# Changing a nanobody against a DUF2007 domain-containing protein

The surface this nanobody covers is a patchwork of helix and loop. The target, a DUF2007 domain-containing protein (possibly just one domain of it), presents leucines, a histidine and acidic side chains on helices, with polar and aromatic residues on the loops nearby.

Target sequence: MTGDDVRVFRHPNALLVSHVHNVLASAGLVPTLRNMTLGGGAGELPPGECEPEVWVPAGHRLRAEALVEEALDGPAEPPPDWRCPACGEWLEGAFDACWQCNRERPR

Starting nanobody: QVQLQESGGGLVQPGGSLRLSCAASGDISRFVLYGWYRQSPGKQRELVATIFNNGNTDHVYSVKGRFTISRENAKNAWYLQMNSLKPEDTGVYYCHAISRSESDSWGQGTQVTVSS

Folding the sequences together gives this model.
């Protein structure tokens, strides 16, 4: 039986494609990257170049597609934003520590 | 259509700090990647930092540990905190966002000058 792979994401921005790959890899879906050659110039993708892609084994397609949506949209219930108790900075919920003073999120 | 507006640039001494802000008008829920780029005189625009909707960040090596990108969930805004500034950080800083539909959005740029 062939272990055919299927494409689950494609985008011209290599940073975004790598991000999606890393989310799928963390979930154990054994993703692979294709066309990750950044353009022939200093960081631009030349016209006509194949876009970066993420592929997974076909058996993982449905779960991979769901995780792609989460990677792009964020978690359904993201942690709430918080204020650093030491310096008063507002921080996005994804940060565990204040970027200004390194104080950890209150528990 | 989305427009991006930077603020917070200026002149600062080496070792100082600045905080850049980017405000977006429009439906920011359509963006999937938020970033800051900079361009020094005579050089190409380069990536400085990126943040994704799941909170993951990435920074170019030369600024890692000194600059922090953040995003405010309740607002159409993201930020670049720049600490321990060096003269080589001088340049025009642009905010940047990417949609799922491959549309890039760019700000007009704000000047950062690090000089004694």
């Amino acid at each position: 039986m062939t272990g055919d792979d299927v494409r689950v994401f494609r985008h011209p921005n290599a940073l975004l494609v790598s991000h999606v790959h890393n989310v799928l890899a963390s979930a154990g879906l054994v993703p692979t990257l294709r066309n990750m050659t950044l353009g022939g110039g200093a960081g631009e993708l030349p016209p006509g170049e194949c876009e970066p892609e993420v592929w997974v084994p076909a058996g993982h397609r449905l779960r991979a597609e769901a995780l792609v949506e989460e990677a792009l949209d964020g978690p359904a219930e993201p942690p709430p934003d918080w204020r650093c108790p030491a310096c008063g900075e507002w921080l996005e919920g994804a940060f565990d520590a204040c970027w200004q003073c390194n104080r950890e999120r209150p528990r | 259509q989305v427009q991006l507006q930077e603020s917070g640039g200026g002149l600062v001494q080496p070792g100082g700090s600045l905080r850049l802000s980017c405000a977006a008008s429009g439906d920011i829920s359509r963006f999937v990647l938020y970033g800051w780029y900079r361009q020094s005189p005579g050089k190409q625009r380069e990536l400085v930092a990126t943040i994704f909707n799941n909170g993951n960040t990435d920074h170019v090596y030369s600024v890692k540990g000194r600059f922090t990108i953040s995003r405010e969930n309740a607002k159409n805004a993201w930020y670049l905190q720049m600490n321990s500034l060096k003269p080589e950080d001088t340049g025009v800083y642009y905010c940047h966002a990417i949609s799922r539909s491959e549309s890039d959005s760019w700000g007009q740029g704000t000047q950062v000058t690090v000089s004694s």

Every structure and binding outcome here is computed, and none is measured. Positions run sequentially along each chain, without antibody numbering. Each design alters the running best, initially the starting nanobody, and is compared with it. The binder's three variable loops are CDR1, CDR2 and CDR3.

## F to Y at position 52, N to V at position 53

Problem: What do an added hydroxyl and a branched hydrocarbon do in CDR2?

Solution: Predicted binding is weaker, and the changes are dropped. The binder's F52 lies against target L15, L16 and H19, while its N53 hydrogen-bonds to the backbone of target L72. Valine's side chain cannot make that bond, but the variant has no reliable placement to confirm the cause.

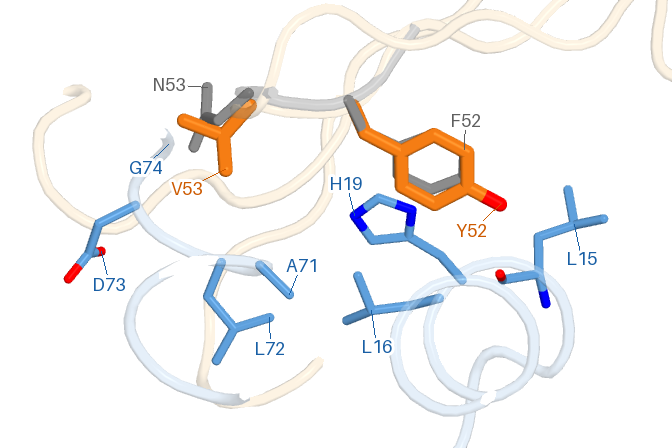
F to Y at 52 and N to V at 53, overlaid on the earlier pose near target L15, L16, H19 and L72, with old side chains gray, new ones orange and target residues blue. Dashes in these pictures mark polar contacts in a single prediction; the text goes by what most predictions agree on, which may be fewer bonds.

## I to N at position 51, G to L at position 55, R to T at position 100

Problem: How does the binder take two CDR2 substitutions plus a shorter CDR3 side chain?

Solution: Computed binding goes down, so the start stays. The binder's I51 rests on target F95, its G55 grazes target E92 and A94, and its R100 forms salt bridges with target E69 and D73. The new pose is uncertain, but losing that positive charge plausibly contributes.

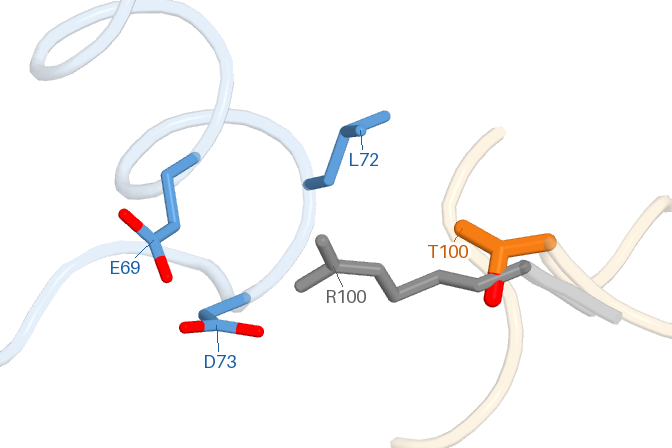
R to T at 100, beside target E69, L72 and D73.

## F to Y at position 52, N to Q at position 54, I to Q at position 98

Problem: Do two glutamines and a tyrosine suit these loops?

Solution: The modelled interaction gets much weaker, and the design is set aside without a dependable pose. Beyond altering the ring at 52, it lengthens the binder's N54, which skims target H19 and V23, and puts an amide where the binder's I98 meets target N13. Blame cannot be divided.

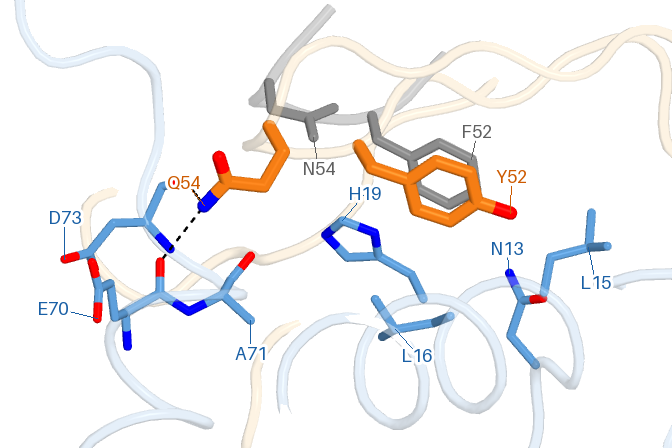
N to Q at 54 and F to Y at 52, near target L16, H19 and A71.

## I to R at position 51, R to W at position 100

Problem: What if CDR2 gains an arginine while CDR3 trades one for tryptophan?

Solution: This is expected to hurt, and is not kept. Tryptophan cannot replace the salt bridges to target E69 and D73, and a charge may suit target F95 less than isoleucine does. Both are inferences, since the variant's position is unresolved.

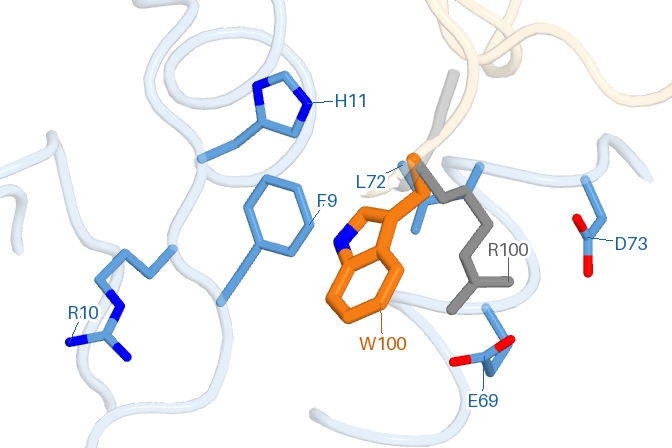
R to W at 100, laid onto the earlier pose near target H11, E69, L72 and D73.

## F to Y at position 52, G to N at position 55, I to Y at position 98

Problem: Is there room for three larger, more polar residues?

Solution: The design is expected to be a weaker binder and is discarded. It adds bulk at sites that face target L16, A94 and N13 in the running best. Crowding is possible, though no trustworthy pose shows it.

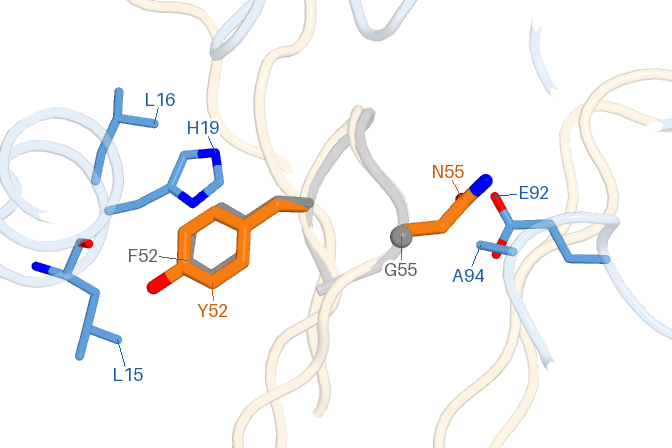
F to Y at 52 and G to N at 55, placed on the earlier pose by target L16, H19, E92 and A94.

## N to Y at position 56, S to Q at position 99, E to D at position 102

Problem: What comes of enlarging two polar residues and shortening an acid?

Solution: Predicted binding is far weaker, leaving the start in place. The binder's N56 contacts target H19, its S99 makes a backbone hydrogen bond to target H11, and its E102 sits near the like-charged target E51. Aspartate keeps that charge, but with no settled pose the loss goes unexplained.

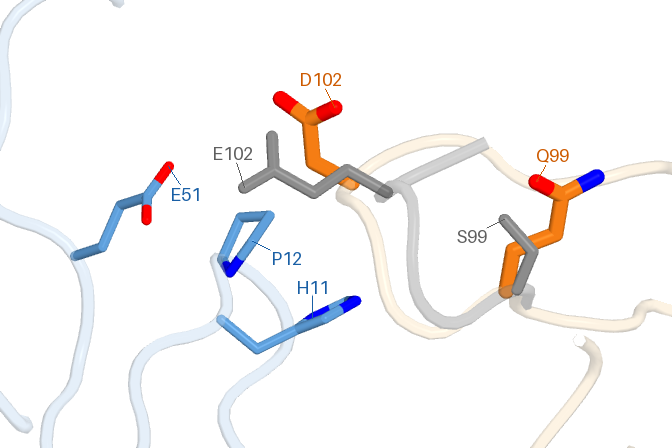
E to D at 102 and S to Q at 99, superimposed on the earlier pose near target H11, P12 and E51.

## N to L at position 54, I to Q at position 98

Problem: Can CDR2 take a leucine while CDR3 takes an amide?

Solution: Computed binding drops steeply, and neither change survives. Leucine offers no side-chain hydrogen bond to target H19, but the variant cannot be placed reliably. Both designs with the binder's Q98 fare very poorly, so that residue is an equal suspect.

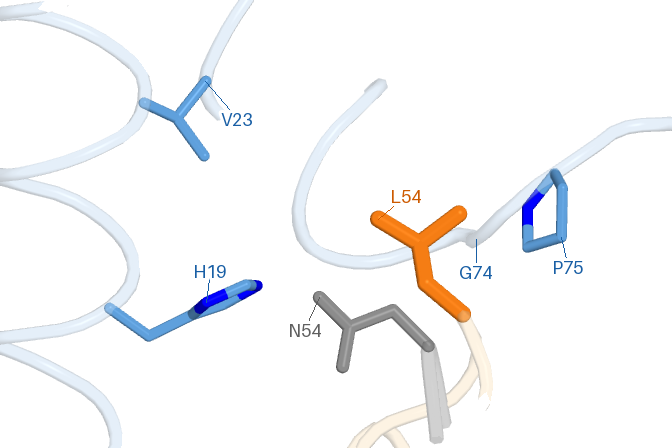
N to L at 54, near target H19, V23, G74 and P75.

## N to D at position 54, D to E at position 104

Problem: How do a new acid in CDR2 and a longer one in CDR3 fare?

Solution: Predicted binding is stronger, and this becomes the running best. Where asparagine only brushed the surface, the binder's D54 hydrogen-bonds to target H19 and nestles against target A71. A carboxylate is a good acceptor for histidine, which may explain the gain. The binder's E104 merely skims target A42 and G43. The gain comes despite losing framework salt bridges from binder R19 to target E89 and from binder R71 to target E92.

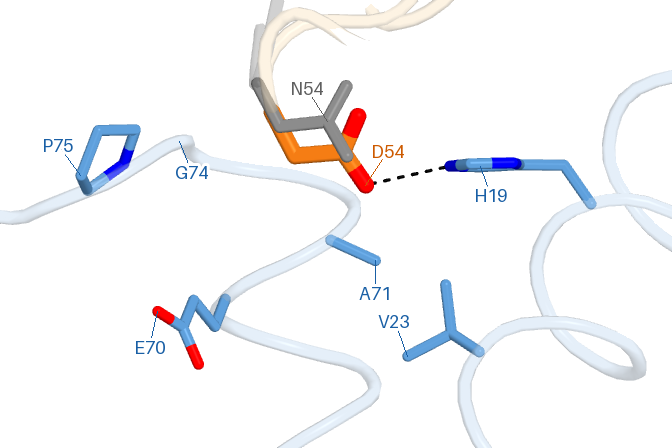
N to D at 54, with target H19, V23 and A71.

## R to S at position 30, E to D at position 104

Problem: What follows from removing a CDR1 charge and restoring aspartate in CDR3?

Solution: Computed binding is about the same, so the running best holds. The binder's S30 loses arginine's faint contact with target D73, and its D104 lies against the like-charged target E44. Reversing position 104 at no evident cost hints that D54 drives the previous gain.

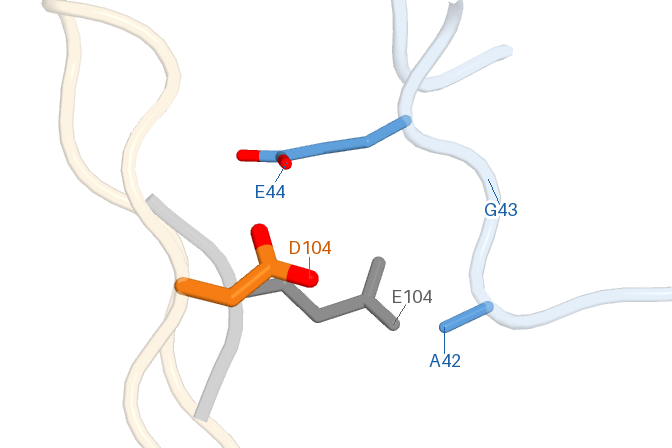
E to D at 104, near target A42, G43 and E44.

## E to K at position 102, E to Y at position 104

Problem: What happens when CDR3 gives up two negative charges?

Solution: The modelled interaction is essentially unchanged, and the pair is not adopted. The binder's K102 turns a likely repulsion from target E51 into a salt bridge, while its Y104 just reaches target E44. An attractive charge pair does not guarantee a predicted gain.

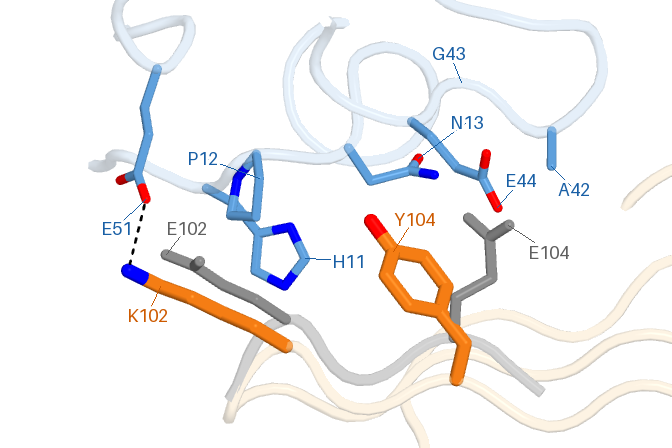
E to K at 102 and E to Y at 104, near target P12, E44 and E51.

## I to H at position 51, F to L at position 52

Problem: Can the ring in CDR2 move one position earlier?

Solution: This is expected to hurt badly, and is rejected. In the running best, the binder's I51 hardly reaches target D96, while its F52 covers target L16 and H19. Leucine may miss the ring's broad face, although the variant's pose is too uncertain to tell.

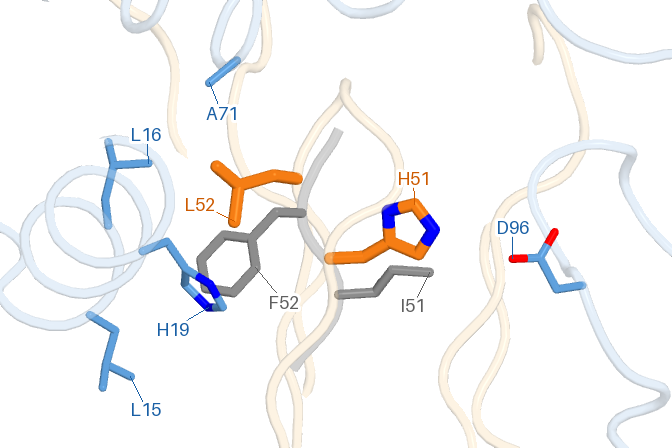
F to L at 52 and I to H at 51, with target L16, H19 and D96.

## V to H at position 32, F to Y at position 52, N to H at position 56

Problem: How do three polar rings behave across CDR1 and CDR2?

Solution: Predicted binding is much weaker, and the running best stands. The binder's V32 fits against target L16 and L72, a greasy spot that may disfavor histidine. Its F52 and N56 both border target H19. No clear pose emerges to separate the effects.

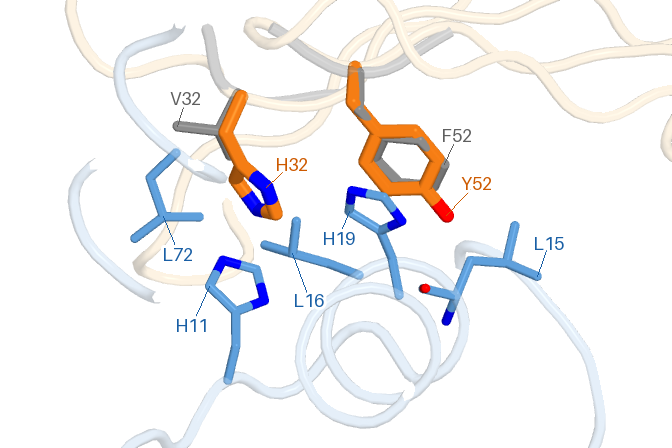
F to Y at 52 and V to H at 32, set on the earlier pose near target L16, H19 and L72.

## F to E at position 52, N to D at position 53

Problem: Does CDR2 accommodate two more acids?

Solution: The modelled interaction weakens sharply, so both are dropped. One charge replaces the ring against target L16, and the other replaces the amide that bonds to target L72, next to acidic D73. Charge burial and repulsion are plausible, but the variant has no firm placement.

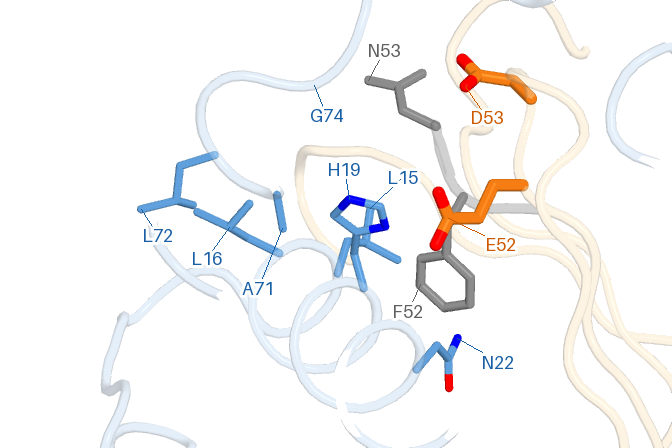
F to E at 52 and N to D at 53, near target L16, H19 and L72.

## I to V at position 98, S to R at position 99

Problem: What if one CDR3 residue shrinks and its neighbor grows?

Solution: This is expected to help, and both changes carry forward. The binder's V98 keeps the contact with target N13. Its R99 makes a backbone hydrogen bond to target H11, which serine only grazes in the previous running best. Because the bond uses backbone, the benefit may lie in how the loop sits, and neither change can claim it alone.

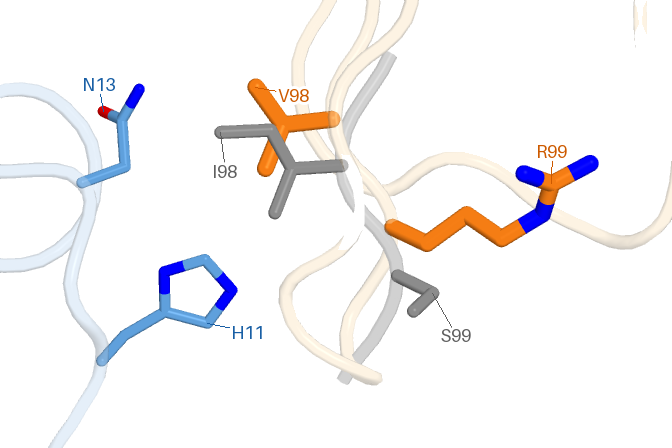
I to V at 98 and S to R at 99, beside target H11 and N13.

## V to A at position 98, R to G at position 100

Problem: How does CDR3 respond to trimming two side chains?

Solution: Computed binding falls a long way, and the design is abandoned. Alanine offers target N13 less surface, and glycine has no side chain to pair with target E69 or lean on L72. These losses likely matter, though the resulting pose is unreliable.

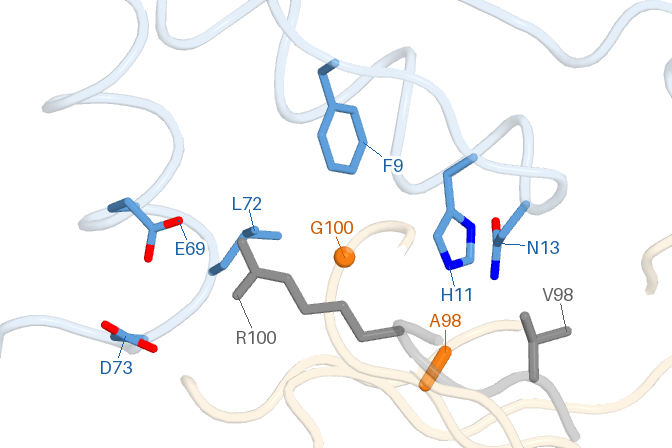
R to G at 100 and V to A at 98, near target N13, E69 and L72.

## I to M at position 51, G to Y at position 55

Problem: What do a flexible chain and a large ring bring to CDR2?

Solution: This is expected to be a far weaker binder, and is not retained. The pose shifts: the binder's Y55 meets target P75, P78 and P79, while its M51 lacks isoleucine's contact with target F95. Hydrogen bonds from binder N53 to target L72 and binder D54 to target H19 vanish. New contacts, including binder R30 with target D73, apparently do not compensate.

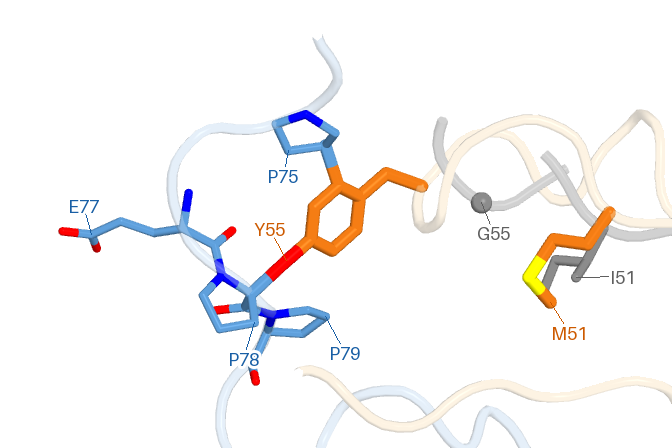
G to Y at 55 and I to M at 51, with the old binder laid onto the new pose near target P75, P78 and P79.

## Y to M at position 34, N to G at position 53, E to G at position 102

Problem: What is the effect of two glycines and a methionine, spread over all three loops?

Solution: The modelled interaction gets stronger, making this the running best. Position 34 has no lasting target contact before or after. The binder's G53 gives up the bond to target L72, and its G102 removes an acid near target E51. Meanwhile, binder D54 gains a backbone-to-backbone hydrogen bond with target A71, and the backbone of binder R100 bonds to target H11. Glycine may let the loops settle closer, but no change is tested alone.

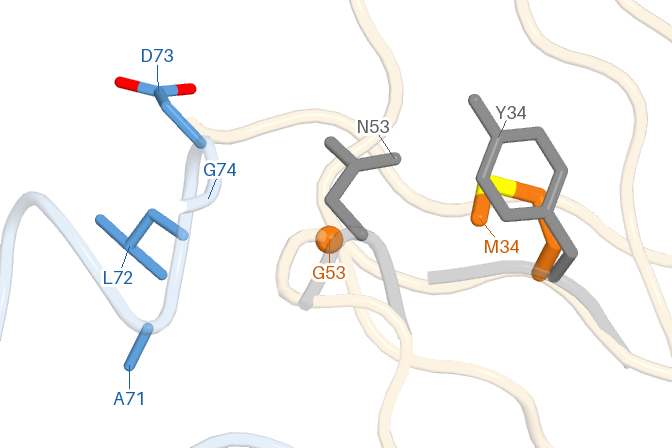
N to G at 53 and Y to M at 34, with target A71, L72, D73 and G74.

## F to V at position 31, F to I at position 52

Problem: Can branched side chains stand in for two phenylalanines?

Solution: Predicted binding is far weaker, and the changes are discarded. The binder's I52 keeps target H19 but loses L16, and its V31 loses a slight contact with target L72. Framework contacts with target F95 and W99 also go. Isoleucine may be unable to span what the ring covers.

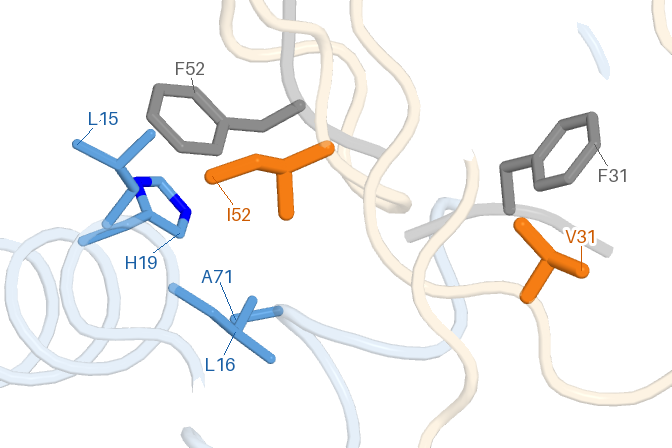
F to I at 52 and F to V at 31, near target L15, L16, H19 and A71.

## What this target wants

The best design overall is the one that introduces M34, G53 and G102, and it also carries D54, V98, R99 and E104. Its predicted binding is much stronger than the start's, with moderate confidence in the modelled interface.

Final nanobody: QVQLQESGGGLVQPGGSLRLSCAASGDISRFVLMGWYRQSPGKQRELVATIFGDGNTDHVYSVKGRFTISRENAKNAWYLQMNSLKPEDTGVYYCHAVRRSGSESWGQGTQVTVSS

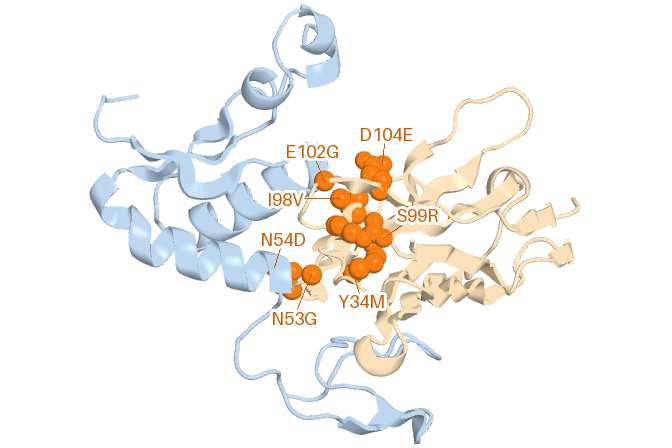
The final complex, with the target pale blue, the binder pale orange and side chains that differ from the start as orange spheres.

The predictions favor a hydrophobic center, with binder V32, L33, L47 and F52 covering target L15, L16 and L72. Around it, they favor a short acid at binder position 54 for target H19, a branched hydrocarbon at 98 for target N13, and arginine at 100 for target E69. The binder's R99 and R100 hold target H11 through backbone bonds, its R30 pairs with target D73, and its framework rests on target F95 and W99. Glycine fits at 53 and 102 in the combination tried.

The predictions argue against replacing the binder's I51, F52, N56 or R100, adding a side chain at 55, or putting glutamine at 98. Each warning comes from designs with several changes, so it marks a pattern and leaves the individual cause open.